Designing a minibinder against a Bacteroidota Rieske domain-containing protein

A surface made of strands and glycine-rich loops poses a mixed chemical problem. On this Rieske domain-containing protein from Bacteroidota, nonpolar side chains lay among acids, an arginine, serines and exposed backbone. A binder had to cover the greasy parts while accommodating polar groups that would otherwise bond to water. Every structure and outcome here was computed, and none was measured.

Target sequence: MKKNKFKIIITALLLWGSTSAFSQIAFPTITINLNYPQFQRLKLDGGFVYVEGSWKGIILYRQNDNTYLAYERACSHHPNDPCGLVQVDGSSLFMICNCCRSSFNFSDGQPMGGPASRPLIQYRIDLDGSTLKISDEIIN

Starting binder sequence: DKEEFLKKMDEALEEVAENSEDYDEFLEKLSKLGLSIRPKIEELGITFQEYLKRFDKYHKKFRERLSQ

Here is the predicted structure of the unmutated complex.
């Protein structure tokens, strides 16, 4: 890679910047016991809870039997705007930023409409029995 | 019963997808429809996957029509 000298310099900067860029939504692994009362909604498909952590919080969502998804609540259109906070619509059919009206599907967080052109950030989940862990590893 | 309700839900979703003029109208009508049918969804035991699958179908129809 001649890039080898160039890439080493850029790689060193990118490794520091990349580590920082991948870690700019850094948070300690969140551990959730699904048996606790506050997580009872996650016993039903389509159930969700808001979890503190990450940039602006997490929508933790049960898609179907034993499949859970963790979406960042910062709107992908204007994540730095205080009103750029995504919530689950009252219908439970989609997630929406009420400020810009961007809507996102639950299946992969892709925008369904409005000005957003990028999906919601999705974090890695590890499930072991009733213990669910949300990592700051972005998987989309 | 469940089959008859699902047919009526499809008809309502199709109405929303065909007659909404823009995304704001589509989302508003969809949200209102979803709220209005929730008690029946719960009563009839309609699974979330049945619910989401139908939504996704008519959302695609709306996008296709709107992009013309």
């Amino acid at each position: 890679m001649k890039k080898n000298k160039f890439k080493i310099i850029i790689t060193a900067l990118l490794l520091w910047g990349s580590t920082s860029a991948f870690s700019q939504i850094a948070f300690p692994t969140i551990t959730i016991n699904l048996n606790y009362p506050q997580f009872q909604r996650l016993k039903l498909d389509g159930g969700f809870v808001y979890v503190e952590g990450s940039w602006k919080g997490i929508i933790l969502y049960r898609q179907n039997d034993n499949t859970y998804l963790a979406y960042e609540r910062a709107c992908s259109h204007h994540p730095n705007d205080p009103c750029g906070l995504v919530q689950v619509d009252g219908s439970s059919l989609f997630m929406i930023c009420n400020c810009c009206r961007s809507s996102f599907n639950f299946s992969d967080g892709q925008p369904m409409g409005g000005p957003a052109s990028r999906p919601l950030i999705q974090y890695r989940i590890d499930l072991d029995g009733s213990t669910l862990k949300i990592s700051d590893e972005i998987i989309n | 019963d469940k089959e008859e309700f699902l047919k009526k839900m499809d008809e309502a979703l199709e109405e929303v997808a065909e007659n909404s003029e823009d995304y704001d109208e589509f989302l508003e009508k969809l949200s209102k429809l979803g709220l209005s049918i929730r008690p029946k969804i719960e009563e009839l035991g309609i699974t979330f996957q049945e619910y989401l699958k139908r939504f996704d179908k008519y959302h695609k129809k709306f996008r296709e029509r709107l992009s013309q």

The 68-residue binder faced the site with its second and third helices. Each variant was made from, and compared with, the current lead, the best design up to that point.

1. The edit p.Ser31Gly removed a hydroxyl on the binder's second helix that hydrogen-bonded to target Asp89. The modelled interaction got weaker, and the edit was dropped. No reliable binding arrangement emerged. Glycine cannot supply that bond and also tends to loosen helices, so either effect could have contributed.

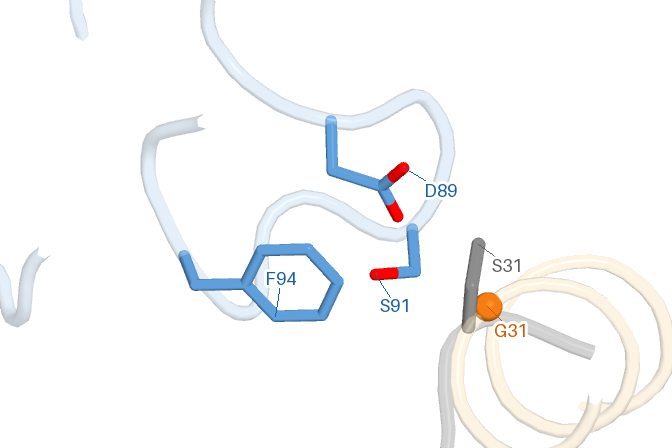
The edit p.Ser31Gly near target Asp89, Ser91 and Phe94, with the old side chain gray, the new one orange and target residues blue. Each close-up shows one of several predicted models, with close polar atoms joined by dashes; the description keeps to bonds found in a majority of the models.

2. Binder Asp24, in the same helix, formed a salt bridge with target Arg101 before p.Asp24Gln. Predicted binding held about level, so the current lead stayed. Glutamine hydrogen-bonded to the same arginine, suggesting that a neutral partner could substitute for the charge.

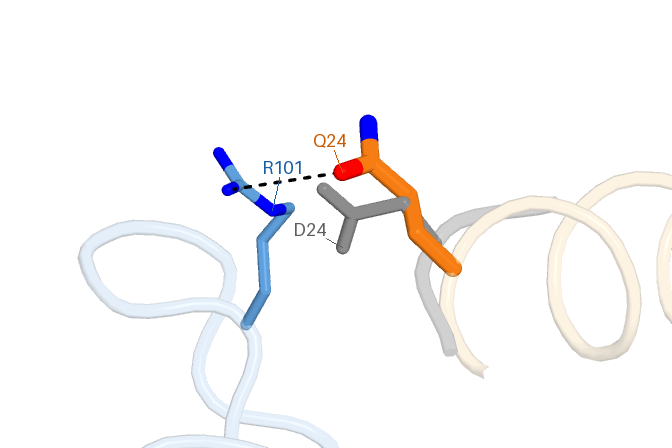
The edit p.Asp24Gln beside target Arg101.

3. With p.Arg38Ala, the second helix gave up a side chain that hydrogen-bonded to target Ser92 and the backbone of Gly90 and Ser91. The modelled interaction was essentially unchanged, and arginine was retained. Alanine made no lasting target contact. The arginine's bonds may have barely repaid the cost of immobilizing it and shedding water.

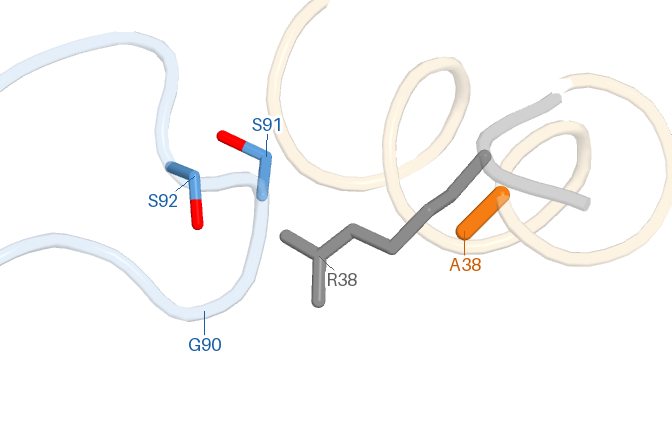
The edit p.Arg38Ala with target Gly90, Ser91 and Ser92.

4. The edit p.Leu27Ile reshaped a second-helix residue resting against target Phe94. It was expected neither to help nor to hurt, and was not adopted. Isoleucine kept that contact and also reached target Ser103. Either isomer apparently gave the ring adequate nonpolar cover.

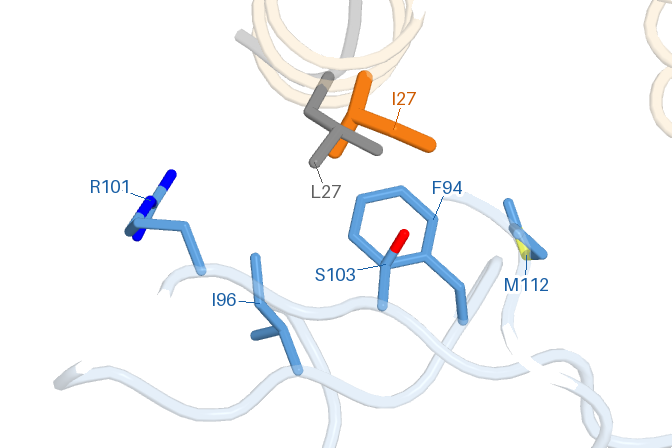
The edit p.Leu27Ile among target Phe94, Ile96, Arg101, Ser103 and Met112.

5. This variant combined p.Ser31Thr, at the partner of target Asp89, with p.Arg38Ala, at the partner of the target's Gly90–Ser92 loop. Together they were expected to hurt, and both were discarded. The binder's placement became uncertain. Since Ala38 alone had been neutral, threonine was the likelier cause. It retains a hydroxyl, but its extra methyl may have crowded the site or strained the helix.

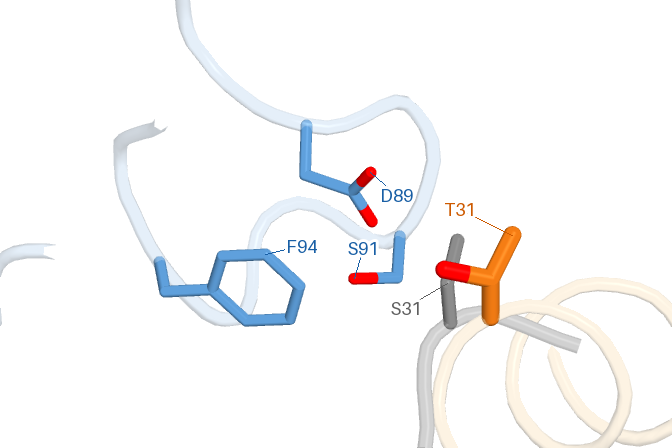
The edit p.Ser31Thr, with the variant overlaid on the earlier design's pose, near target Asp89, Ser91 and Phe94.

6. Binder Tyr23, early in the second helix, lay against target Met112 and Gly113 before p.Tyr23Gln. The modelled interaction hardly changed, and the current lead stood. Glutamine kept only the Gly113 contact, implying that the ring contributed little net benefit.

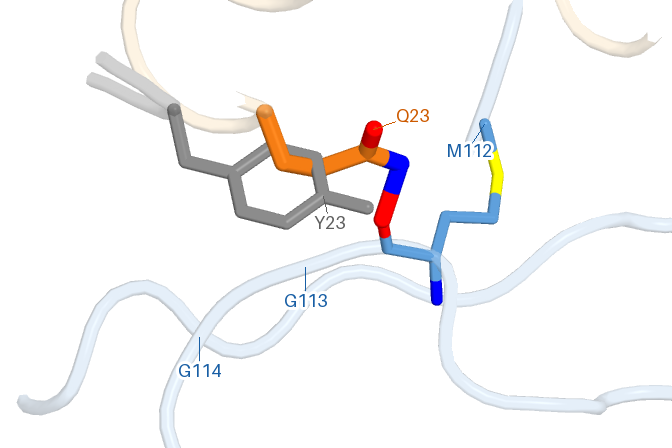
The edit p.Tyr23Gln beside target Met112, Gly113 and Gly114.

7. The edit p.Arg38Glu reversed the charge of the binder residue bonded to the target's Gly90–Ser92 loop. The modelled interaction weakened, so the edit was rejected. No dependable pose was found. Because alanine had been tolerated, the lost bonds were an unlikely explanation. More plausibly, the acid was repelled by backbone carbonyls and nearby target Asp89.

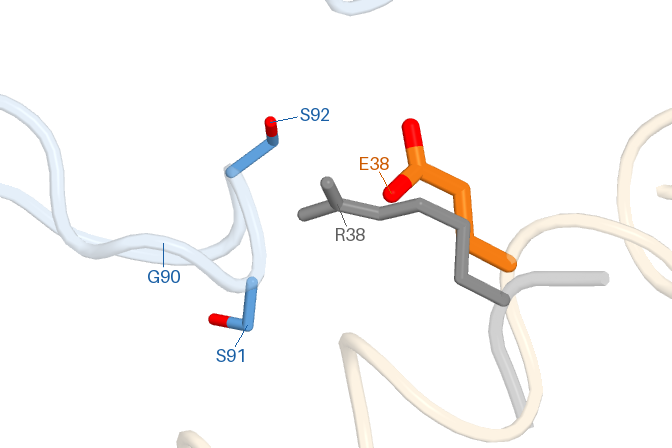
The edit p.Arg38Glu with target Gly90, Ser91 and Ser92.

8. On the binder's third helix, p.Leu52Met replaced a leucine that only grazed target Leu93. The modelled interaction got stronger, and this variant became the current lead. Methionine settled against Leu93, probably because its longer, unbranched chain could reach farther and bury more nonpolar surface.

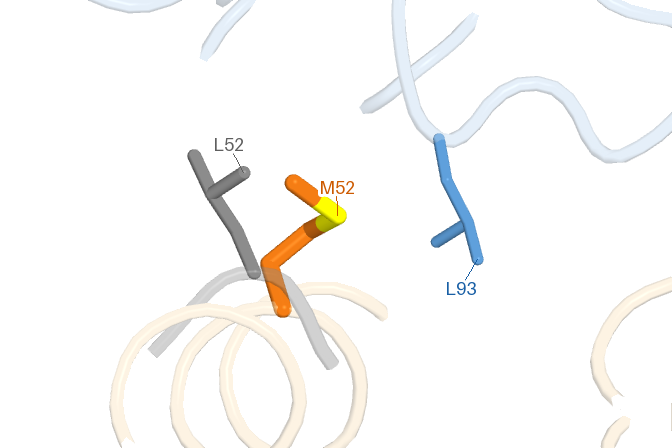
The edit p.Leu52Met beside target Leu93.

9. Binder Phe48, also in the third helix, contacted target Asp45, Gly46 and Tyr61 before p.Phe48His. The edit was expected to help and was carried forward. Histidine remained against Asp45 and Gly46 while hydrogen-bonding to Tyr61. A ring with polar nitrogens seemed better matched to this partly polar patch.

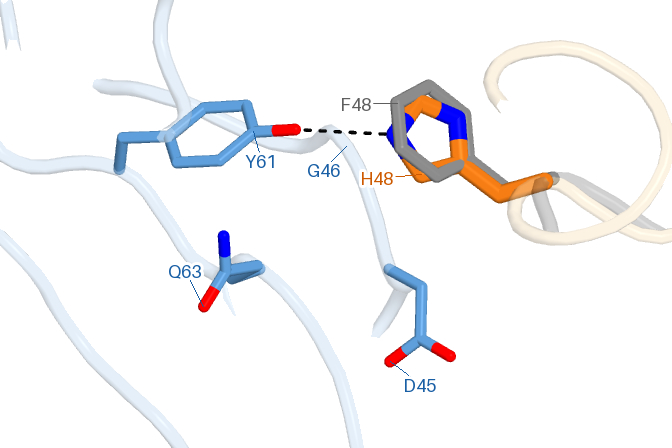
The edit p.Phe48His among target Asp45, Gly46, Tyr61 and Gln63.

10. Two third-helix edits came together: p.Tyr51Leu, where tyrosine met target Leu93, and p.His59Phe, where histidine lay against target Met112 in the current lead. The modelled interaction became much stronger, and both were kept. Each new residue contacted the same partner as its predecessor. Removing polar atoms from these greasy contacts may have made burial cheaper, but neither edit could be credited separately.

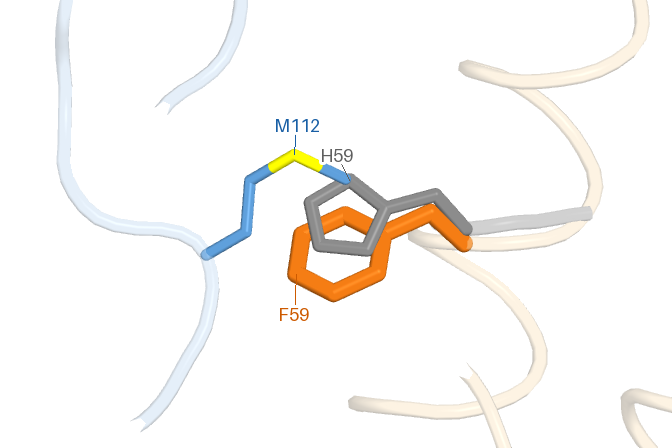
The edit p.His59Phe beside target Met112.

11. The next variant paired p.Ser31Leu with p.Phe59His. Binder Ser31 had bonded to target Asp89 and touched Phe94, while Phe59 had covered target Met112. The pair was expected to hurt substantially, and neither was kept. Leu31 lost the Asp89 bond and lay against target Gly90 and Ser91. His59 still touched Met112 and bonded to its backbone. Elsewhere, binder Tyr23 gained contacts with target Ser103 and Gly114, and binder Arg38 with Ser91, while binder Leu30 left target Leu93 and binder Leu35 left Gly90. Leucine's bulk may have displaced the helix, although the return to histidine could also have been costly.

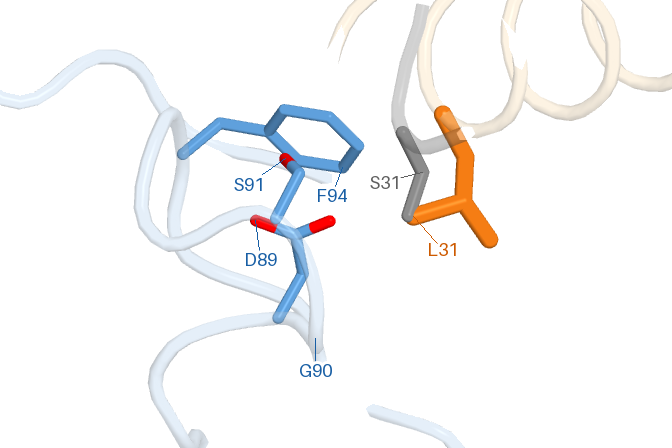
The edit p.Ser31Leu near target Asp89, Gly90, Ser91 and Phe94.

12. The edit p.Tyr23Pro replaced the binder ring lying against target Met112 and Gly113. A stronger modelled interaction made this variant the current lead. Proline only brushed those residues, but binder Asp24 gained a bond to the backbone of target Gly114, and binder Leu27 reached Met112. Proline often suits the start of a helix, and its compact shape may have let its neighbors approach. Glutamine's neutral result suggested that merely removing the aromatic ring was insufficient.

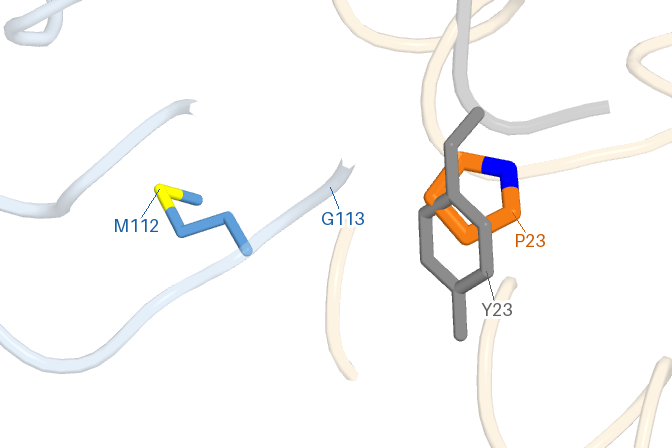
The edit p.Tyr23Pro beside target Met112 and Gly113.

13. Binder Ser36, in the second helix, had no persistent target contact before p.Ser36Gly. Predicted binding stayed about the same, and serine remained. Glycine made no such contact either, consistent with a position outside the interface.

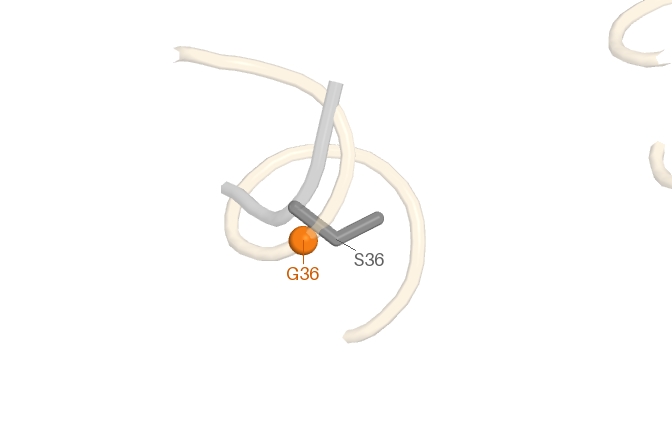
The edit p.Ser36Gly, with no target residue close enough to be drawn.

14. The edit p.Gln49Arg altered a third-helix residue that just reached target Asn64. The modelled interaction was little affected, so the current lead was unchanged. Arginine found no stable partner, and the original contact was probably too marginal to matter.

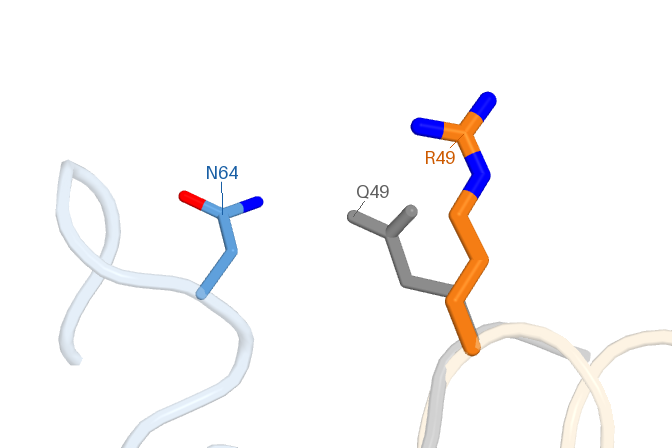
The edit p.Gln49Arg near target Asn64.

15. In a binder loop, p.Ile46Val shortened a residue with no consistent target contact. No appreciable change in binding was predicted, and the edit was set aside. Valine likewise stayed clear of the target, which probably explained the result.

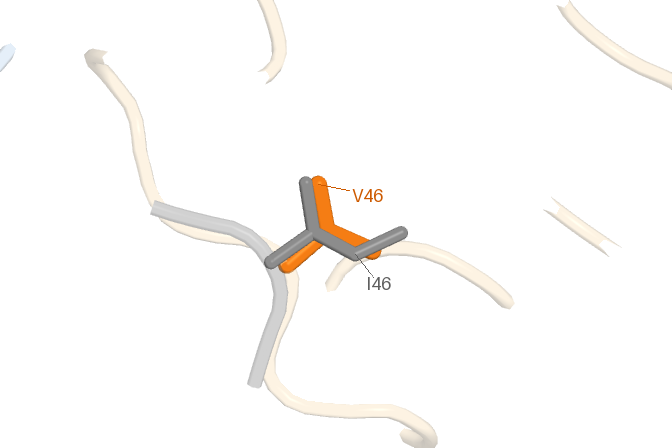
The edit p.Ile46Val, with no target residue near enough to show.

16. The edit p.Asp56Gln neutralized a third-helix residue that lacked a regular target partner. The modelled interaction remained comparable, and aspartate was kept. Glutamine formed a hydrogen bond to target Asn105, but it may have offered little over bonding to water.

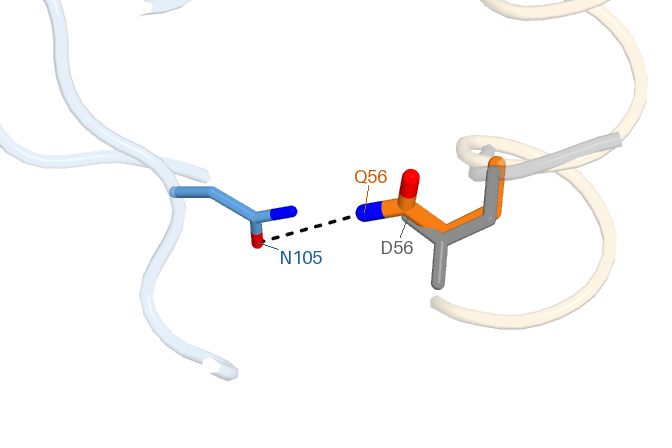
The edit p.Asp56Gln beside target Asn105.

The best design overall was variant 12, which carried p.Tyr23Pro, p.Phe48His, p.Tyr51Leu, p.Leu52Met and p.His59Phe. Its interface was predicted with confidence, and its modelled interaction was much stronger than the starting binder's.

Final binder sequence: DKEEFLKKMDEALEEVAENSEDPDEFLEKLSKLGLSIRPKIEELGITHQELMKRFDKYFKKFRERLSQ

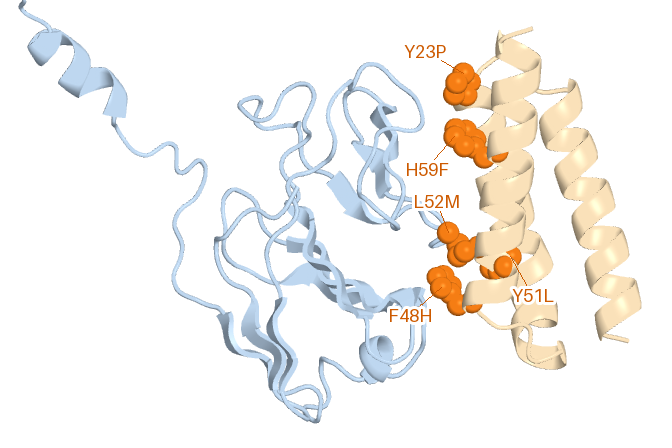
The whole final complex, with the target pale blue, the binder pale orange and side chains that differ from the start as orange spheres.

The predictions favored nonpolar cover for the target's greasy residues. Binder Leu30, Leu51, Met52 and Phe55 surrounded target Leu93, binder Leu27 and Leu30 met Phe94, and binder Leu27 and Phe59 met Met112. Binder Leu35 lay along the target loop at Gly90 and Ser91. The support for Leu51 and Phe59 was joint, and positions 30, 35 and 55 were never varied.

At the polar parts of the site, the predictions favored a small hydroxyl at binder position 31 for target Asp89 and a hydrogen-bonding ring at 48 for target Tyr61. They also favored proline at 23, with neighboring Asp24 bonded to the target's Gly114 backbone. They argued against an acid at binder position 38 and against replacing Ser31, although only glycine was tested there alone. Changes at peripheral binder positions 36, 46, 49 and 56 offered no clear predicted gain.